The starting design is a nanobody of 114 residues, set against a lipoyl-binding domain-containing protein from Corynebacterium.

Target sequence: MIGPLNVYDSRTSDLTVCAGGSSRPGAVRVTLPFMDIFAPFAGHVRFEASDGQTVTTGDRLAVVEAVKVEAVVAAPGPGVVQRGSVEDFSRVDGGDLILRLTALPEPGQ

Starting design: QVQLVESGGGLVQAEGSLRLSCLVSGDSVSRYAMGWYRQAPGKQREFVARIARFGSTRYADSVRGRFTISKDNSKKTLYLQMGSLQPEDTAVYYCRLDSFYTYWGQGTQVTVSS

Predicted complex (target, then binder):
């Protein structure tokens, strides 16, 4: 049984999307849910998912490696990976944000 | 729009103490890791101290034992308590937020006279 570790936290963000595929007047503002993905403990992060990659629940996003333990950080739900400022093989502390998953816009709206 | 506003800098004599504050917009103090960096004239910006989301701390070797990083989530404020100050600590001090993007404050000057 996994303990009460929260390795992600959901919020929303606003995006500006231009209708018609070019920079045109009338850009549409879209609010998309996102999930912040956090390191489970201190270690070095190695990313397995690429920026912009579409993932589903359980897909491997990263591995956090400590001296005595490794943990796979898996996608808690579907989304598009956004790699932030954290670089591959860099040191992280437990609870550090390591990447974000953003939902795709709903079709037909 | 994340805003970071440092305060508390000034002129202090060697061996003195100073407390820096960084007021942070929103709930970012409770949600993301934060830190302090400093830049002396003609030098590159260097790491000073960091506090992770859940409170674990790290320090540069040059300040360990003299400086203490802390935060108060209810006041949305990051702190740096600086003790046993030396002229080598003279710099502009910046707070930093490690959200999805990295955000920096405007800096506050600390000057330590002998």
């Amino acid at each position: 049984m996994i303990g009460p570790l929260n390795v992600y936290d959901s919020r929303t963000s606003d995006l500006t999307v231009c209708a018609g595929g070019s920079s045109r007047p009338g850009a549409v503002r879209v609010t998309l849910p996102f999930m912040d993905i956090f390191a489970p403990f201190a270690g070095h992060v190695r990313f397995e998912a690429s920026d912009g990659q579409t993932v589903t629940t359980g897909d491997r996003l990263a591995v956090v490696e400590a001296v005595k333990v490794e943990a796979v950080v898996a996608a808690p739900g579907p989304g598009v990976v956004q790699r932030g400022s954290v670089e591959d093989f860099s040191r992280v502390d437990g609870g550090d944000l390591i990447l974000r998953l953003t939902a795709l816009p709903e079709p037909g709206q | 729009q994340v805003q970071l506003v440092e305060s508390g800098g000034g002129l202090v004599q060697a061996e003195g103490s100073l407390r820096l504050s960084c007021l942070v917009s929103g709930d970012s103090v409770s949600r993301y890791a934060m830190g302090w960096y400093r830049q002396a004239p003609g030098k590159q910006r260097e790491f000073v101290a960091r506090i992770a989301r859940f409170g674990s701390t790290r320090y540069a070797d040059s300040v360990r034992g003299r400086f203490t990083i802390s935060k108060d989530n209810s006041k949305k404020t990051l702190y740096l308590q600086m003790g046993s100050l030396q002229p080598e600590d003279t710099a502009v001090y910046y707070c930093r937020l490690d959200s999805f993007y990295t955000y920096w404050g405007q800096g506050t000057q600390v000057t330590v006279s002998s």

All structures and effects on binding described here come from a predictive model, not from experiments. Residues are numbered sequentially along each chain, without an antibody numbering scheme.

The binder's CDR1 lies against the target's strands: Asp27 pairs with target Arg11, Arg31 with target Asp9 and Asp36, and Tyr32 rests on target Phe38 and Leu97. In CDR2, Arg50 and Arg58 form salt bridges to an acidic target loop carrying Asp93 and Asp96, while Arg53 reaches target Asp9. In CDR3, Phe100 sits against target Gln82, Arg83, Gly84, Leu97 and Arg100.

## Arg50Thr/Phe100Ala

This mutant is predicted to bind far more weakly than the starting design, and the model cannot place it with confidence. Threonine lacks the charge and reach that link binder Arg50 to target Asp93 and Asp96, and alanine removes the ring lying against target Leu97 and its neighbours. Either loss could be responsible.

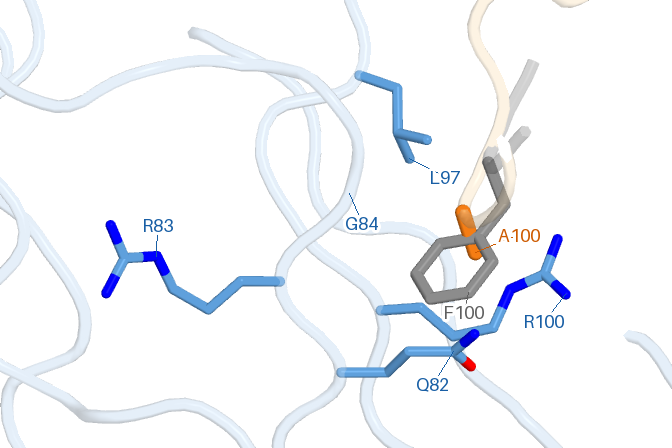
Phe100Ala beside target Gln82, Arg83, Gly84, Leu97 and Arg100, with the old side chain gray, the new one orange and target residues blue. Here and below, any dashes link polar atoms that lie close in one sampled model; the text goes by what most predictions agree on, which may be fewer bonds.

## Arg31Gln/Ala52His

By the model, this pair is much less likely to bind, and no reliable pose emerges. Neutral glutamine cannot reproduce the salt bridges from binder Arg31 to target Asp9 and Asp36. Histidine may also crowd target Asp93, which the small alanine already touches, but the two effects cannot be separated.

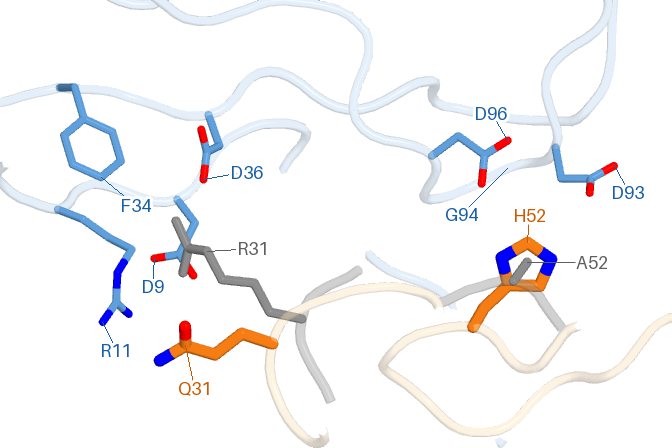
Arg31Gln/Ala52His with target Asp9, Arg11, Phe34, Asp36, Asp93, Gly94 and Asp96.

## Ala33Asn

Ala33Asn is inferior by the score. Alanine only grazes target Asp96, whereas asparagine hydrogen-bonds to it and to the backbone of target Gly94, and lies against Gly95. However, binder Phe54 loses its contact with that Gly95, and binder Asp98 ends up near the similarly charged target Asp96. These side effects may outweigh the new bonds.

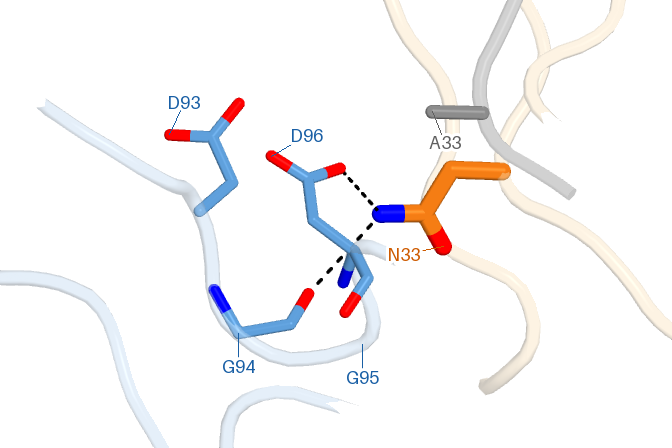
Ala33Asn beside target Asp93, Gly94, Gly95 and Asp96.

## Arg58Pro/Phe100Lys

A much weaker binder is expected here, with no dependable pose. Proline gives up the salt bridge from binder Arg58 to target Asp93 and constrains the backbone. Lysine replaces the CDR3 ring with a positive charge near target Arg83 and Arg100. Both are plausible causes, and the starting design stays in place.

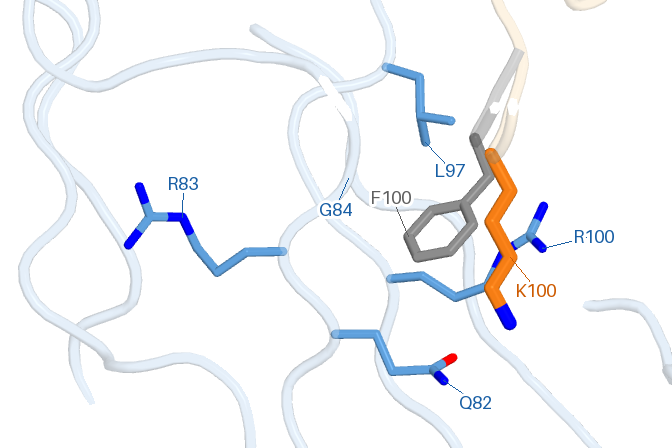
Phe100Lys laid onto the earlier design's pose, with target Gln82, Arg83, Gly84, Leu97 and Arg100.

## Ser56Arg/Thr102Pro

The model predicts tighter binding for this mutant, which becomes the best design so far. In CDR2, Ser56 has no lasting contact, while arginine just reaches target Ala42 and Asp93. In CDR3, proline settles against target Ser85, which threonine only brushes. Extra positive charge near the acidic loop and closer packing could each help, so neither replacement alone earns the credit.

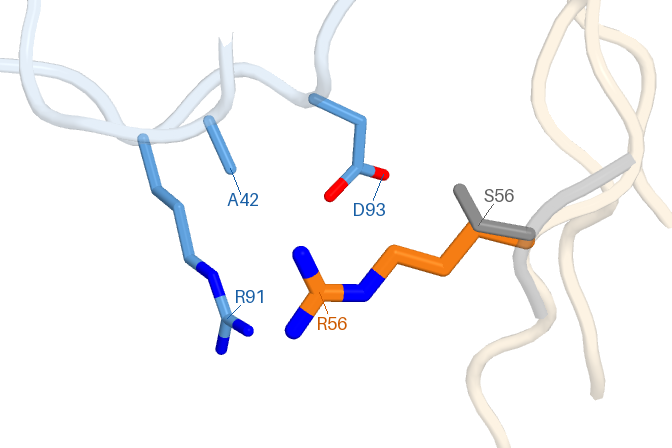
Ser56Arg with target Ala42, Arg91 and Asp93.

## Tyr32Thr

Tyr32Thr is far inferior by the score to the best design so far. The tyrosine hydrogen-bonds to target Asp36 and covers target Phe38 and Leu97; the short threonine keeps no stable contact. Neighbouring binder Arg31 also loses its salt bridge to Asp36, and a new contact between binder Phe100 and target Leu99 does not compensate. The site appears to need tyrosine's combination of a broad ring and a polar tip.

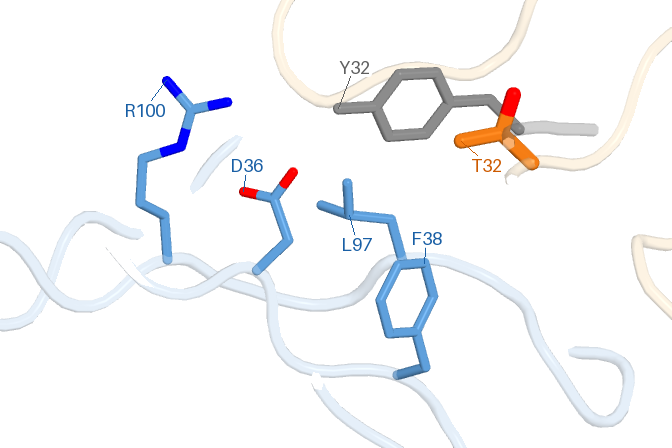
Tyr32Thr with target Asp36, Phe38, Leu97 and Arg100.

## Ala52Ile/Arg56Leu

Together, these CDR2 replacements make binding much less likely, by the model. Isoleucine touches target Asp93 as alanine does, leucine loses arginine's light contacts with target Ala42 and Asp93, and binder Phe54 gains one with target Gly94. Such small shifts hardly explain so large a drop. Adding hydrophobic bulk while removing positive charge may simply suit the acidic loop poorly.

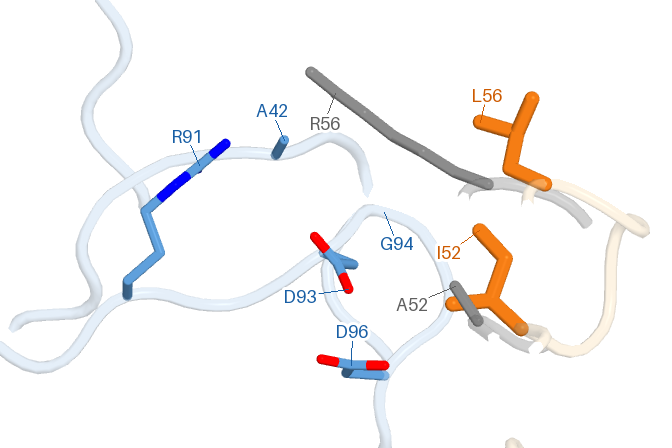
Ala52Ile/Arg56Leu with target Ala42, Arg91, Asp93, Gly94 and Asp96.

## Phe100Leu

Phe100Leu is expected to be a stronger binder and is carried forward. Leucine keeps the contacts with target Gln82, Gly84, Leu97 and Arg100, and trades Arg83 for Leu99. Its backbone now hydrogen-bonds with target Ser85, including its main chain. Next door, binder Tyr101 bonds to the backbone of target Arg83 and rests on Gly84, although binder Ala52 eases away from target Asp93. A smaller side chain that is still hydrophobic seems to let CDR3 fit more closely along the target loop.

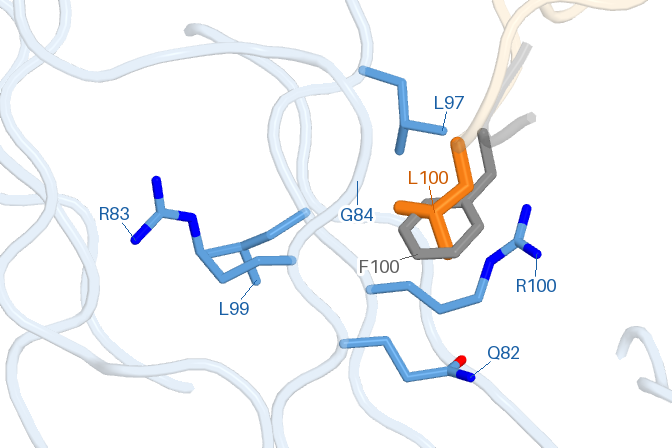
Phe100Leu among target Gln82, Arg83, Gly84, Leu97, Leu99 and Arg100.

## Arg53Phe

Predicted binding is far weaker with Arg53Phe, and the pose becomes uncertain. Binder Arg53 lies against target Phe38 and Gly95 and, in the starting design, also pairs with target Asp9. A ring might seem a natural partner for Phe38, but the result suggests that arginine's flexibility or charge matters in these acidic surroundings.

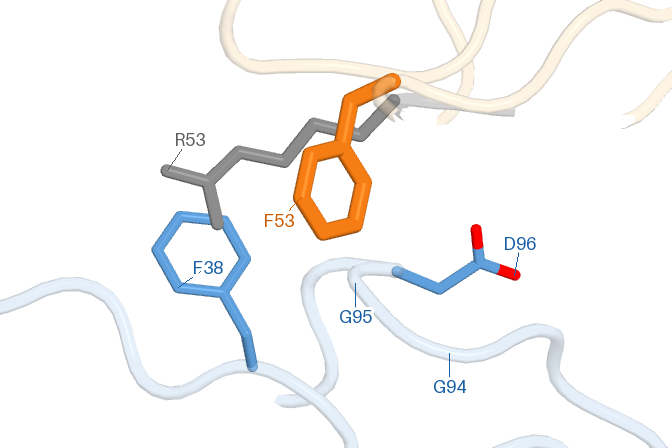
Arg53Phe laid onto the earlier design's pose, with target Phe38, Gly94, Gly95 and Asp96.

## Arg31Glu

Reversing this CDR1 charge gives a mutant that is less likely to bind, by the model. Arginine forms salt bridges with target Asp9 and Asp36, despite sitting close to target Arg11. Glutamate keeps none of this and only hydrogen-bonds to target Asn6, while binder Arg53 loses touch with target Gly95. The nearby aspartates probably repel the new negative charge.

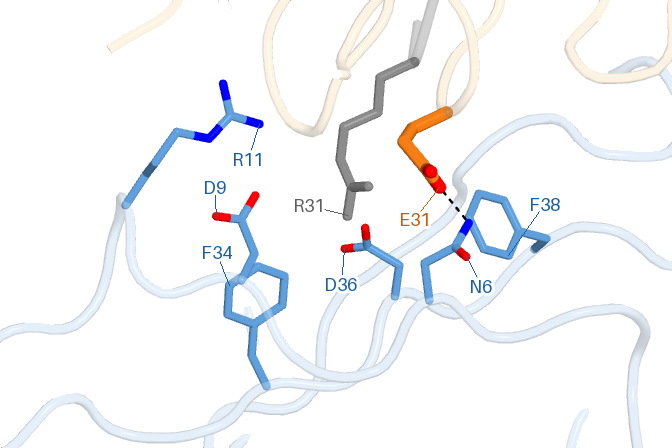
Arg31Glu with target Asn6, Asp9, Arg11, Phe34, Asp36 and Phe38.

## Arg31Tyr/Tyr101Pro

The score ranks this pair as inferior. Tyrosine at binder position 31 hydrogen-bonds to target Asp9 and lies on Arg11 and Phe38, but carries no charge. Proline at 101 abandons the contacts with target Arg83, Gly84 and Ser85. Binder Leu100 loses its backbone bonds to that Ser85, and the hydrogen bond to target Arg100 passes from binder Tyr32 to Leu100. Binder Arg96 picks up a bond to target Ser85, but both loops are disturbed, and either replacement could explain the decline.

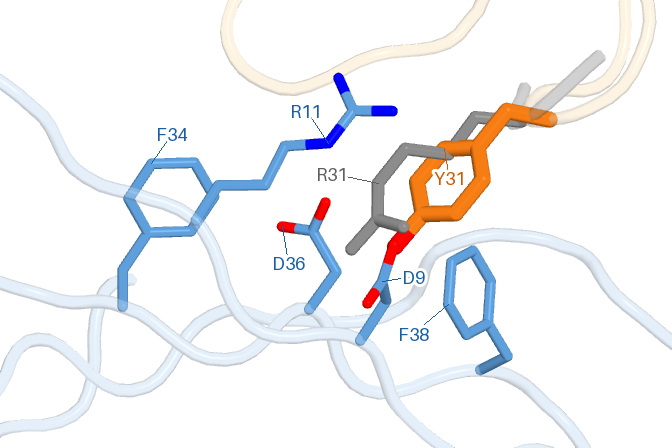
Arg31Tyr with target Asp9, Arg11, Phe34, Asp36 and Phe38.

## Arg58Trp

Arg58Trp is expected to be a weaker binder. Tryptophan still touches target Asp93 but cannot form arginine's salt bridge with it. Although binder Arg53 regains its pairing with target Asp9, the result suggests that charge serves position 58 better than a large aromatic surface.

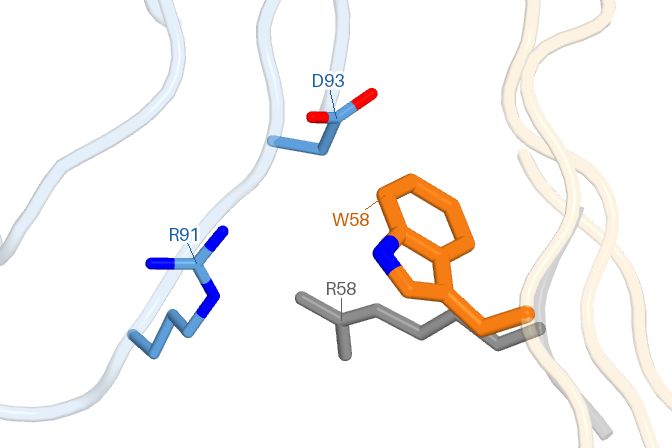
Arg58Trp beside target Arg91 and Asp93.

## Pro102Phe

With Pro102Phe, the nanobody is predicted to bind more tightly, making this the best design so far. Proline by now only skims target Ser85. Phenylalanine lies against both Ser85 and Val86 of the target, and its backbone hydrogen-bonds to Ser85. Binder Leu100 and Tyr101 each give up a hydrogen bond, while binder Arg56 is no longer close to the positive target Arg91. The broader packing and the backbone NH, which proline lacks, probably contribute to the gain.

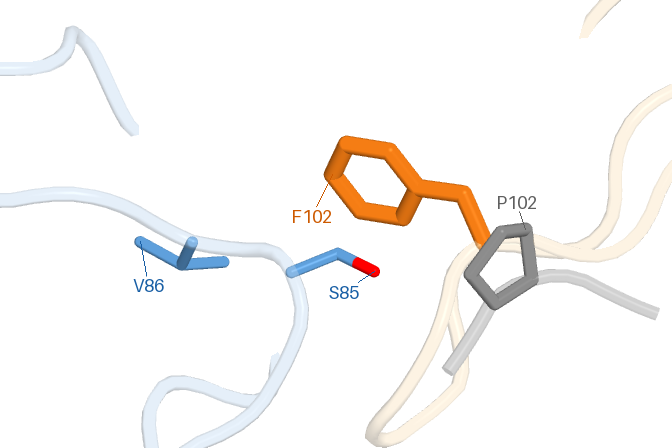
Pro102Phe beside target Ser85 and Val86.

## Ser30Asp

The score is essentially unchanged by Ser30Asp, and serine is retained. Neither side chain at this CDR1 position makes a persistent contact with the target, which probably explains why the added charge matters so little.

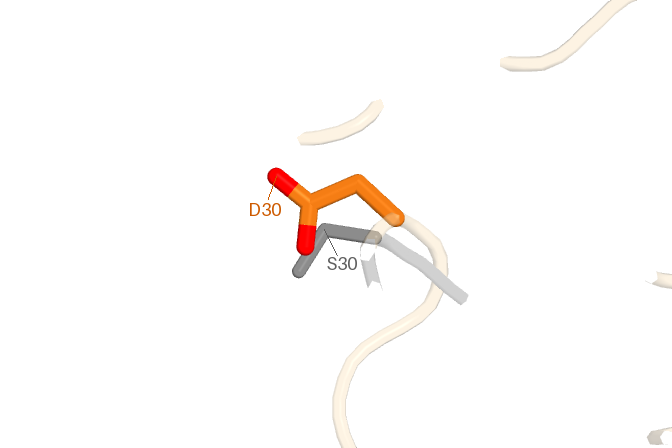
Ser30Asp, with no target residue close enough to be drawn.

## Ala52Gly

This mutant is about as likely to bind as the best design so far, by the model, so alanine stays. Its methyl group only grazes target Gly94, and glycine loses even that. The contact seems to contribute little.

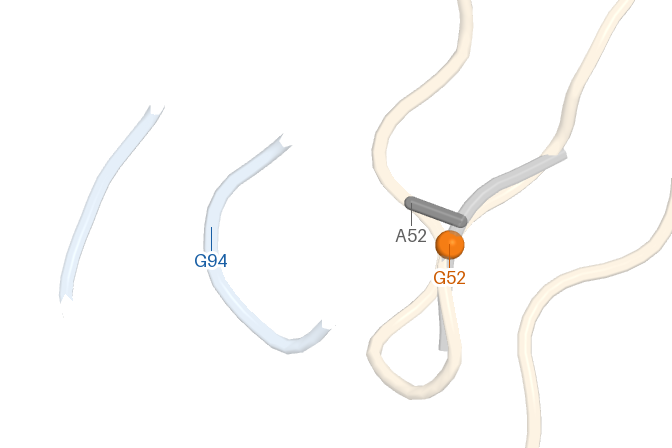
Ala52Gly near target Gly94.

## Arg31Lys

Arg31Lys is predicted to bind about as tightly, and arginine is kept. Lysine remains against target Arg11 but loses the salt bridges to target Asp9 and Asp36 and the hydrogen bond to the Asp9 backbone. The contacts alone do not explain this tolerance. Given the result with glutamate, positive charge in the area may matter more than the exact pairing.

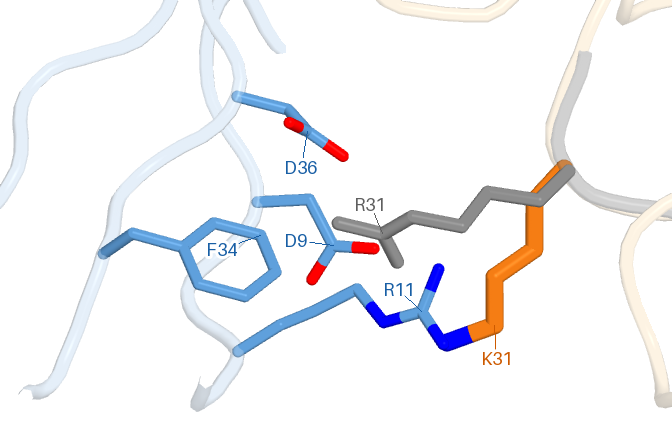
Arg31Lys with target Asp9, Arg11, Phe34 and Asp36.

## The resulting design

The best design overall carries Ser56Arg/Phe100Leu/Thr102Phe, with position 102 having passed through proline. It is far superior to the start by the score, and its interface is modelled with confidence.

Final design: QVQLVESGGGLVQAEGSLRLSCLVSGDSVSRYAMGWYRQAPGKQREFVARIARFGRTRYADSVRGRFTISKDNSKKTLYLQMGSLQPEDTAVYYCRLDSLYFYWGQGTQVTVSS

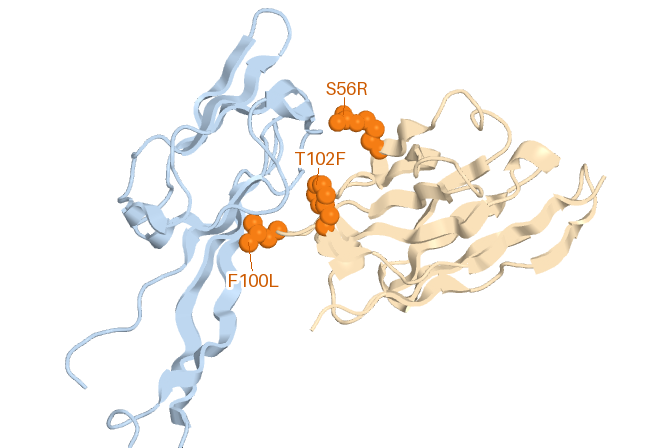
The whole final complex, with the target pale blue, the binder pale orange and the side chains that differ from the start as orange spheres.

## What this target wants

On the acidic side of the site, the predictions favor positive charge: arginine or lysine at binder position 31, near target Asp9 and Asp36, and arginine at 53 and 58. Arg50 and Arg56 fit the same pattern, though neither is tested alone. Binder Tyr32 appears central, spanning target Asp36, Phe38 and Leu97.

Along the target stretch from Gln82 to Val86, the predictions favor hydrophobic side chains and backbone hydrogen bonds, with leucine at binder position 100 and phenylalanine at 102.

They argue against an acid at binder position 31, aromatic replacements at 53 or 58, threonine at 32 and asparagine at 33. Position 52 is safest kept small and 101 kept free of proline, although the evidence against bulk and proline there comes only from double mutants.